# Designing a nanobody against a restriction endonuclease domain

The target, a bacterial restriction endonuclease domain-containing protein: MRLVRAARSQYAASGYTRIFADLPGERPPRSLHLPGFSPSRPDLTGRDPANRLLVVEVETCDTLDLEETARQWQLFRAYADNCGGEFHLVVPEECRDRATEILDRLSLRVDRLLSFPLAEA

The starting nanobody (VHH): QVQLQESGGGLVQAGGSLRLSCAASGTLFENYVFGWYRQAPGKEREFVAAILRNGITNYADSVKGRFTISRDNAKNTVYLQMNSLKPEDTAVYYCAVFRDDIDSGSVEEYWGQGTQVTVSS

The predicted pose of the binder on its target:
């Protein structure tokens, strides 16, 4: 939750618009659908200044190795590619290297890997 | 509205090949994701293959290496080349088109009537 808020604030400050975020009191992103994938909801979506779609998934260090997480990343990468948009991954700074290792193992490209220090709840 | 018509089904011996065609009408062909699904008697409809707007393809594990999906935007037609056919491939094959419009929140889904493929041993 705090990482979603941190990412949202950074994207808003960078000129992204139509930001939907999975945060209390906000409109969450809708589920994304693509043939051959189970539908899934990203943590944040938006549009860059050129109106390209942004899809963002935020993880905790505990979720990085889950099979469902890998399935979500594959869907979001494919969806972004299908729309000419970008897929960004946001992780806690302490597990950034592990996220990179998992992406390499999956042969999965992200357009940005963002990391933030874990903030206290 | 999109109208879809499959053709190219029939009876073939195991190890043989068939090429299915799906003609689309009534909309902008290049804006949709196309898929092939199949349904054997007494079983649920299952995903076979998809081709994204950018040409990236996705296949079910059971057909990888044997089936190839392609699209011809000039003819508004999608193809499924099926090689090395097995009796287990016997099913009604359906062409489908999908559009997930993240801005409007609508998911468009149109299906053809199906074409029978029977693979004899």
């Amino acid at each position: 939750m705090r990482l979603v808020r941190a990412a949202r604030s950074q994207y808003a400050a960078s000129g992204y618009t139509r930001i939907f975020a999975d945060l209390p009191g906000e409109r969450p992103p809708r589920s994304l659908h693509l043939p051959g994938f189970s539908p899934s909801r990203p943590d944040l979506t938006g549009r860059d200044p050129a109106n390209r779609l942004l899809v963002v998934e935020v993880e905790t260090c505990d979720t990085l190795d889950l099979e469902e997480t890998a399935r979500q990343w594959q869907l979001f990468r494919a969806y972004a590619d299908n729309c000419g948009g970008e897929f960004h991954l946001v992780v806690p700074e302490e597990c950034r290297d592990r996220a990179t290792e998992i992406l390499d193992r999956l042969s999965l490209r992200v357009d940005r890997l963002l990391s933030f220090p874990l903030a206290e709840a | 509205q999109v109208q879809l018509q499959e053709s190219g089904g029939g009876l073939v011996q195991a190890g043989g090949s068939l090429r299915l065609s799906c003609a689309a009408s009534g909309t902008l062909f290049e804006n949709y994701v196309f898929g092939w699904y199949r349904q054997a008697p007494g079983k649920e409809r299952e995903f076979v293959a998809a081709i994204l707007r950018n040409g990236i393809t996705n296949y079910a594990d059971s057909v990888k290496g044997r089936f190839t999906i392609s699209r011809d935007n000039a003819k508004n037609t999608v193809y499924l080349q099926m090689n090395s056919l097995k009796p287990e491939d016997t099913a009604v094959y359906y062409c489908a088109v999908f559009r997930d419009d993240i801005d409007s929140g609508s998911v468009e889904e149109y299906w053809g009537q199906g074409t029978q493929v029977t693979v004899s041993s």

The site includes the target's loop residues R18 and R30 to F37, strand residues T45, R47 and L53, and helix residues A78, Y79, D81 and N82. Numbering runs sequentially along each chain, rather than by an antibody scheme.

All structures and outcomes here come from a structural model, so they are plausible predictions that no experiment has checked. Each variant is compared with the template, the best design up to that point.

## The CDR3 loop

What does D103L do in the binder's CDR3? It scores level with the template. Leucine gives up salt bridges to the target's R18 and R47 and simply rests against R47. Elsewhere, the binder's N31 and R53 gain hydrogen bonds to the target's N82, which may compensate.

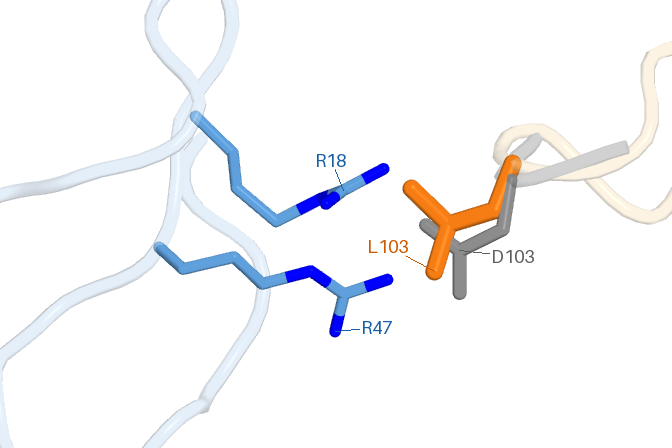
D103L near the target's R18 and R47, with the old side chain gray, the new one orange and target residues blue. Throughout, dashed lines are the polar contacts of just the one model drawn; a bond that most other predictions lack is treated as absent in the text.

And S106L, further along the loop? The score is about the same, so the template stays. Neither serine nor leucine keeps a steady contact with the target, so the extra hydrophobic surface presumably goes unused.

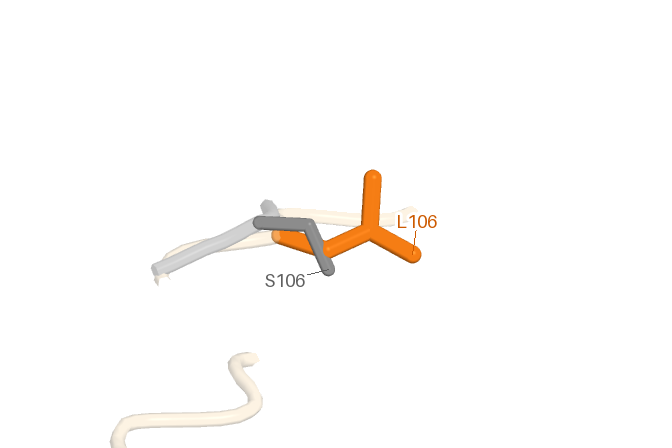
S106L, with no target residue close enough to be drawn.

## CDR2 and CDR3 along the target's loop and helix

How do I56T in CDR2 and V107I in CDR3 fare together? This variant scores above the template and replaces it. Threonine loses isoleucine's contact with the target's D81, while I107 lies against the target's H33 as valine did. The larger side chain may cover that ring better, but the contacts show no clear gain, and neither swap can be credited alone.

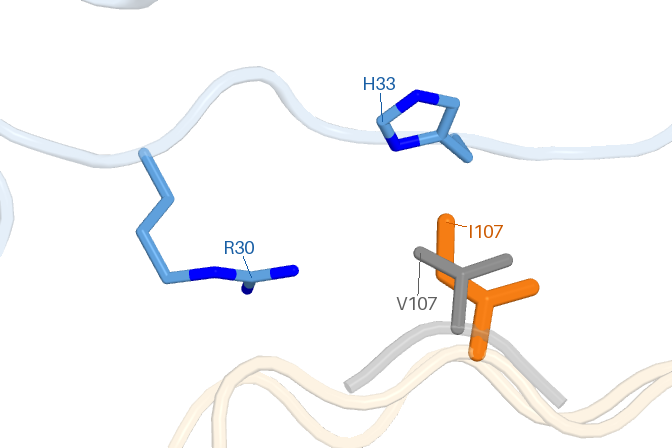
V107I with the target's R30 and H33.

What about two aromatic swaps, L52F in CDR2 and D100Y in CDR3? The pair scores below the template. D100 had a salt bridge to the target's R30 and hydrogen bonds to its H33 backbone and Y79. Tyrosine touches H33, L34 and Y79 but makes none of those bonds. F52, meanwhile, trades the target's N82 for F37.

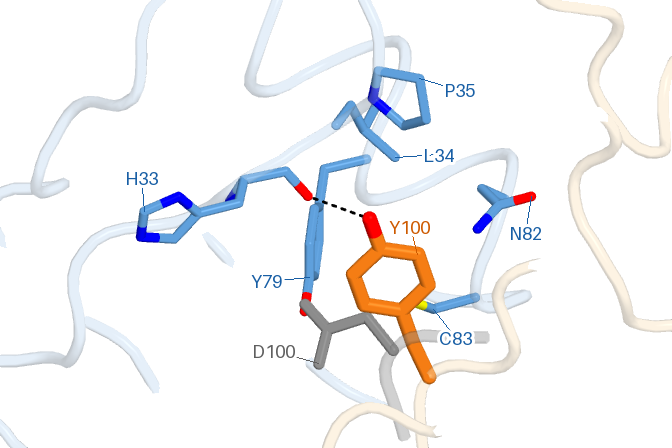
D100Y with the target's H33, L34 and Y79, the old binder laid onto the new pose.

What happens with L52F alone? It ties with the template and is not kept. Phenylalanine again touches the target's L34 and F37, and the binder's N58 gains a hydrogen bond to the target's G36 backbone. Since this swap is tolerated, the previous drop points to D100Y.

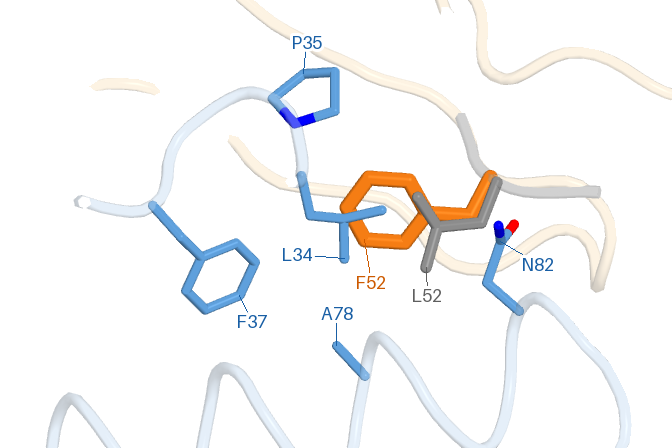
L52F among the target's L34, F37 and N82.

How does N58Q in CDR2 combine with F98H in CDR3? Together they score below the template. Glutamine reaches the target's F37, which asparagine only grazed. Histidine stays against the target's P35 and adds a hydrogen bond to its H33 backbone. Proline may prefer phenylalanine's less polar ring, though the contacts alone do not explain the drop.

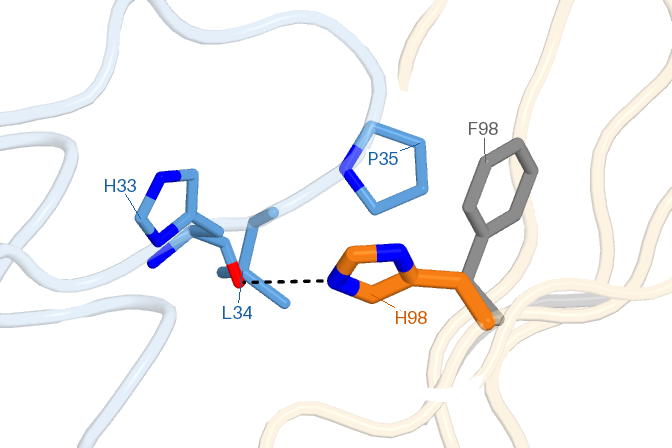
F98H beside the target's H33, L34 and P35.

Does rearranging the same atoms, as in L52I, matter? It does: the variant scores above the template and takes its place. Leucine touched the target's L34 and N82, and isoleucine adds A78 and D81. The binder's N31 and N54 also gain hydrogen bonds to the target's N82 and D81, respectively. Branching nearer the backbone seems to seat this version of CDR2 better against the helix.

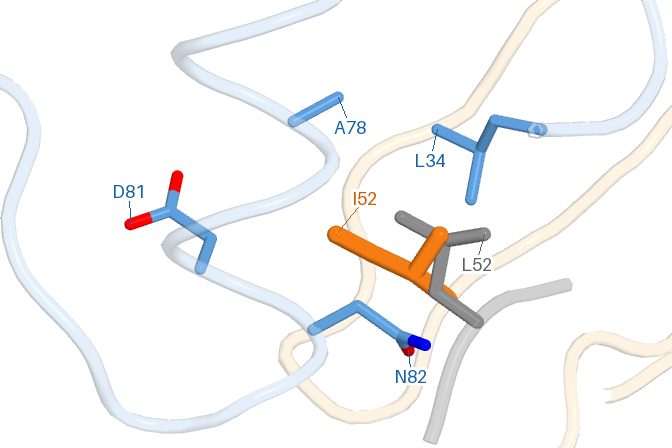
L52I with the target's L34, A78, D81 and N82.

What does S104T contribute in CDR3? It scores on a par with the template, which is retained. Both residues only brush the target's R30, so the added methyl group probably has little to act on.

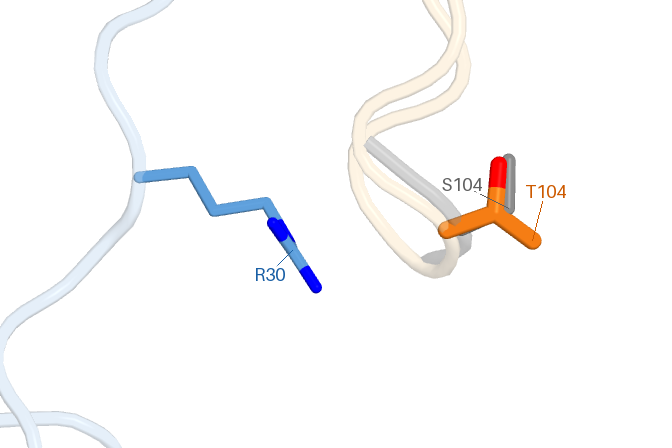
S104T near the target's R30.

Where do two CDR2 swaps, A50G and I52T, leave the design? It scores below the template. Glycine loses alanine's faint contact with the target's P35. Threonine retains only the target's N82, and the binder's N54 loses its hydrogen bond to D81. Reduced hydrophobic packing is a likely cause, although the two swaps cannot be separated.

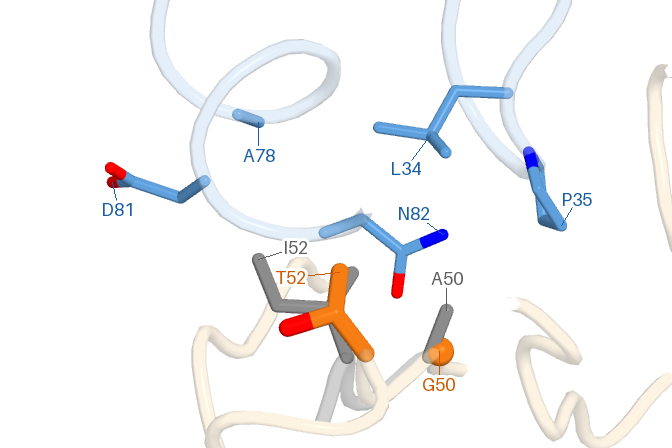
I52T and A50G with the target's L34, P35, A78, D81 and N82.

What is the effect of N58Y in CDR2? The score is essentially unchanged, and N58 stays. In this template, asparagine hydrogen-bonds to the backbone of the target's P35 and G36 and touches F37. Tyrosine keeps only the F37 contact, so its broad ring may roughly make up for the lost bonds.

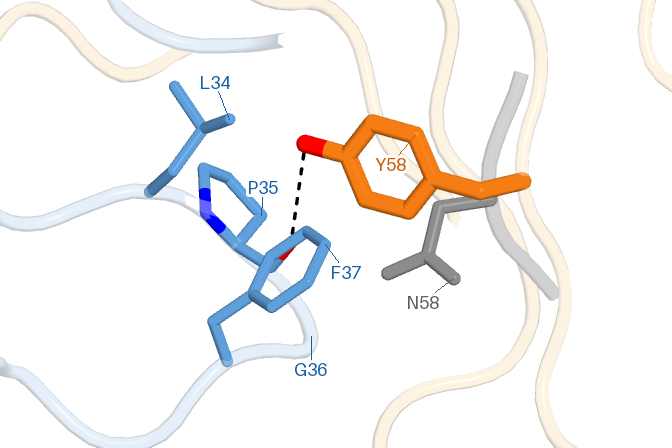
N58Y beside the target's P35, G36 and F37.

## CDR3 positions 100 to 103

How does the design respond to D100L, I102A and D103A? It scores far below the template. L100 touches the target's Y79 but has none of aspartate's hydrogen bonds. A102 leaves the target's L32 and L53 for C83 and loses a backbone hydrogen bond to R30. A103 forms no salt bridges. CDR3 sheds polar and hydrophobic anchors at once, so no single swap can be blamed.

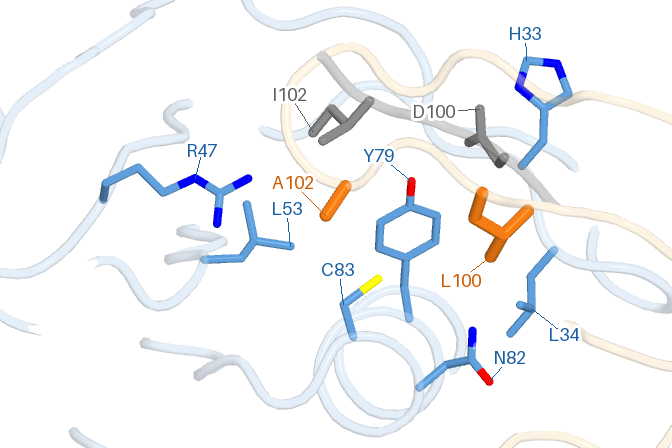
D100L and I102A with the target's H33, R47, L53, Y79 and C83.

What about I102N with D103N? This variant scores below the template. N102 hydrogen-bonds to the target's R47 and still touches L53, but loses L32 and R30. N103 turns the salt bridges to the target's R18 and R47 into hydrogen bonds. Because D103L removed the charge without an overall cost, the loss of hydrophobic I102 is the likelier cause.

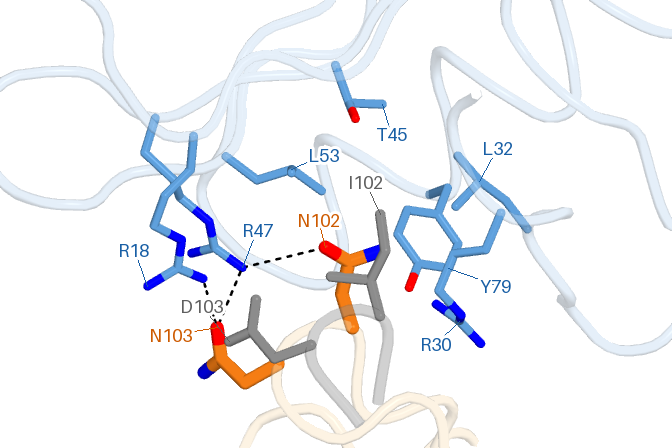
I102N and D103N with the target's R18, L32, R47 and L53.

## Across the binding face

What comes of N31L in CDR1, together with I52L and S104T? The combination scores below the template. L31 loses asparagine's packing and backbone hydrogen bond with the target's N82, L52 no longer reaches D81, and T104 still only skims R30. The binder's N54 and N58 also lose hydrogen bonds. S104T was neutral alone, so suspicion falls on the other two swaps.

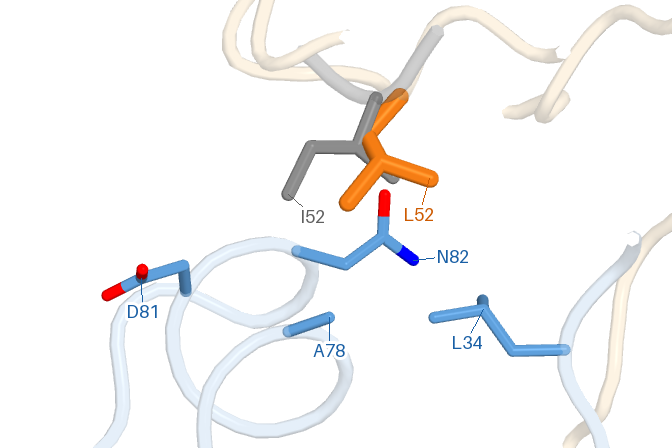
I52L with the target's L34, A78, D81 and N82.

How do I52E, F98Y and I107Y fare? They score far below the template. The model cannot place this binder with confidence, so there are no new contacts to compare. The old residues lay against the target's H33, L34, P35 and helix. Glutamate near hydrophobic L34 and acidic D81 could be unfavorable, but either tyrosine might also crowd the interface.

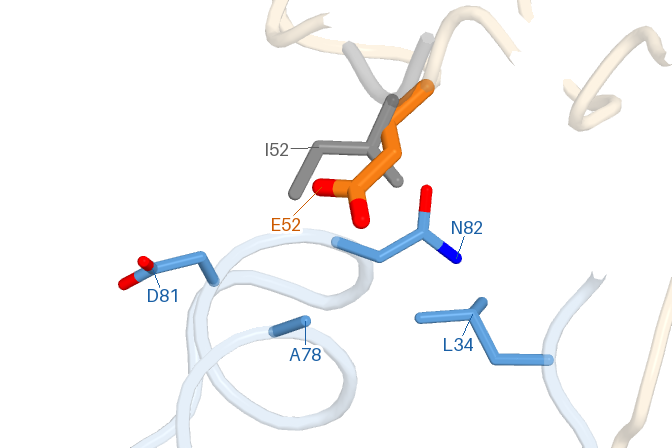
I52E with the target's L34, A78, D81 and N82.

What does D100V do on its own? It scores far below the template. Valine touches the target's Y79, but the hydrogen bonds to H33 and Y79 disappear. The binder's V33 and F47 also come away from the target's P35, and I52 from L34. This single swap suggests that aspartate's bonds help position the whole interface.

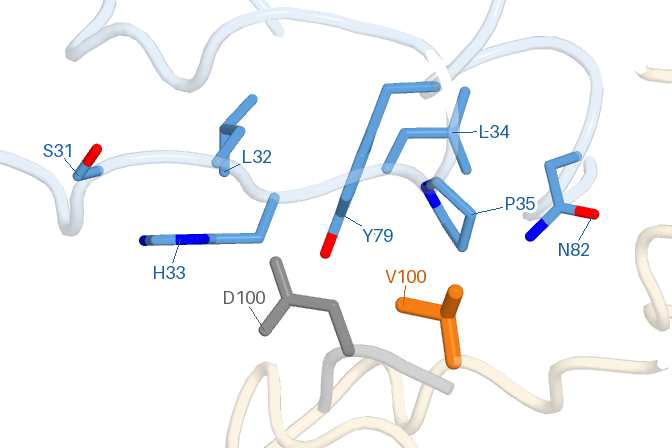
D100V with the target's H33, L34, P35 and Y79.

What happens when CDR2 takes I52L, T56G and N58Y together? The variant scores above the template and becomes the new one. Y58 now lies against the target's P35 and F37 and hydrogen-bonds to the P35 backbone. The binder's framework Y37 joins in, touching P35 and bonding to the target's G36 backbone. L52 gives up the target's D81, and the binder's N31 and N54 lose their hydrogen bonds to the helix.

G56, like threonine, makes no steady contact, but its flexibility may let CDR2 settle differently. N58Y was neutral alone and I52L reverses an earlier gain, so the benefit may depend on the combination.

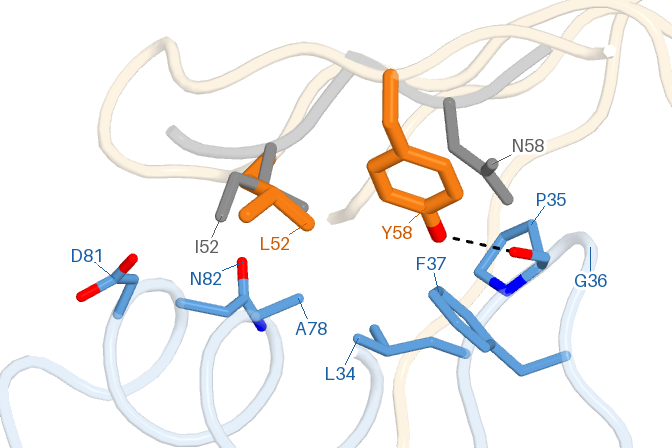
I52L and N58Y with the target's L34, P35, F37, A78 and N82.

And N54K in CDR2, with F98Y and S104H in CDR3? These score far below the template. Despite its opposite charge, K54 only grazes the target's D81, against which asparagine packed. H104 has no steady contact. Y98 touches the target's H33 and L34 as well as P35, but the binder's Y37 loses its contacts and Y58 its hydrogen bond. The added hydroxyl may disturb the fit around P35, though F98Y was never tried alone.

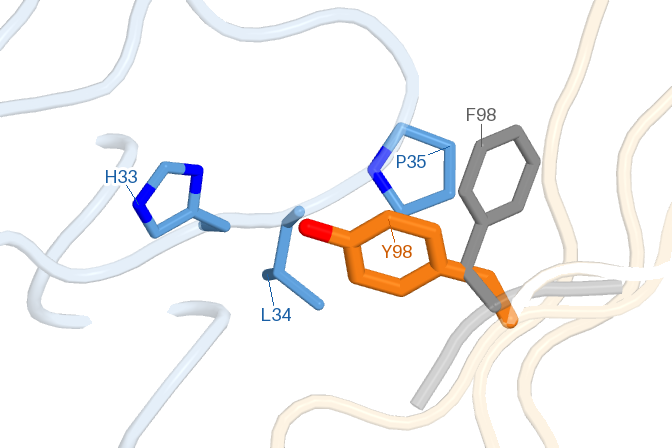
F98Y beside the target's H33, L34 and P35.

## What the target wants from a binder

The best design overall comes from the I52L, T56G and N58Y variant: QVQLQESGGGLVQAGGSLRLSCAASGTLFENYVFGWYRQAPGKEREFVAAILRNGGTYYADSVKGRFTISRDNAKNTVYLQMNSLKPEDTAVYYCAVFRDDIDSGSIEEYWGQGTQVTVSS

It differs from the start by I56G, N58Y and V107I, scores far above it, and has a confidently predicted interface.

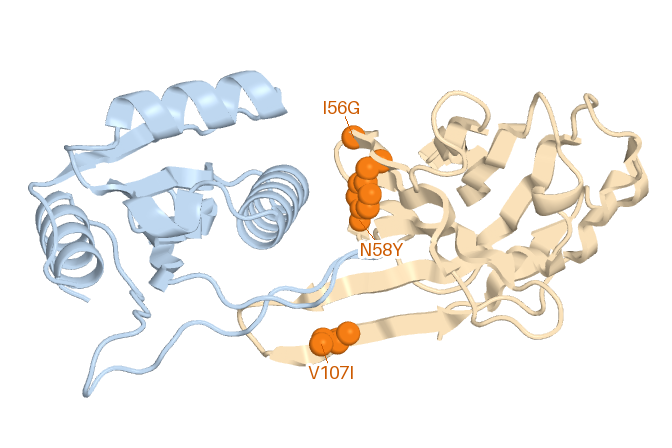
The final complex, with the target pale blue, the binder pale orange and side chains that differ from the start as orange spheres.

The predictions most clearly favor aspartate at binder position 100, hydrogen-bonded to the target's H33 and Y79. They also favor a largely hydrophobic, aromatic cradle for the target's P35, made by the binder's V33, Y37, F47, A50, Y58 and F98. Every variant that replaced D100 or F98 scored lower, although F98 was only changed alongside other residues.

Binder position 52 appears to need a sizeable hydrophobic side chain between the target's L34 and helix, with leucine or isoleucine preferred depending on its neighbors. In the best design, leucine accompanies G56 and Y58. Hydrophobic side chains also seem to suit position 102, against the target's L32 and L53, and position 107, against H33.

The salt bridges of the binder's D103 appear replaceable, and single swaps at 104 and 106 made little difference. The predictions argue against trading D100's hydrogen bonds for hydrophobic bulk and, more tentatively, against small or polar residues at 52 and 102.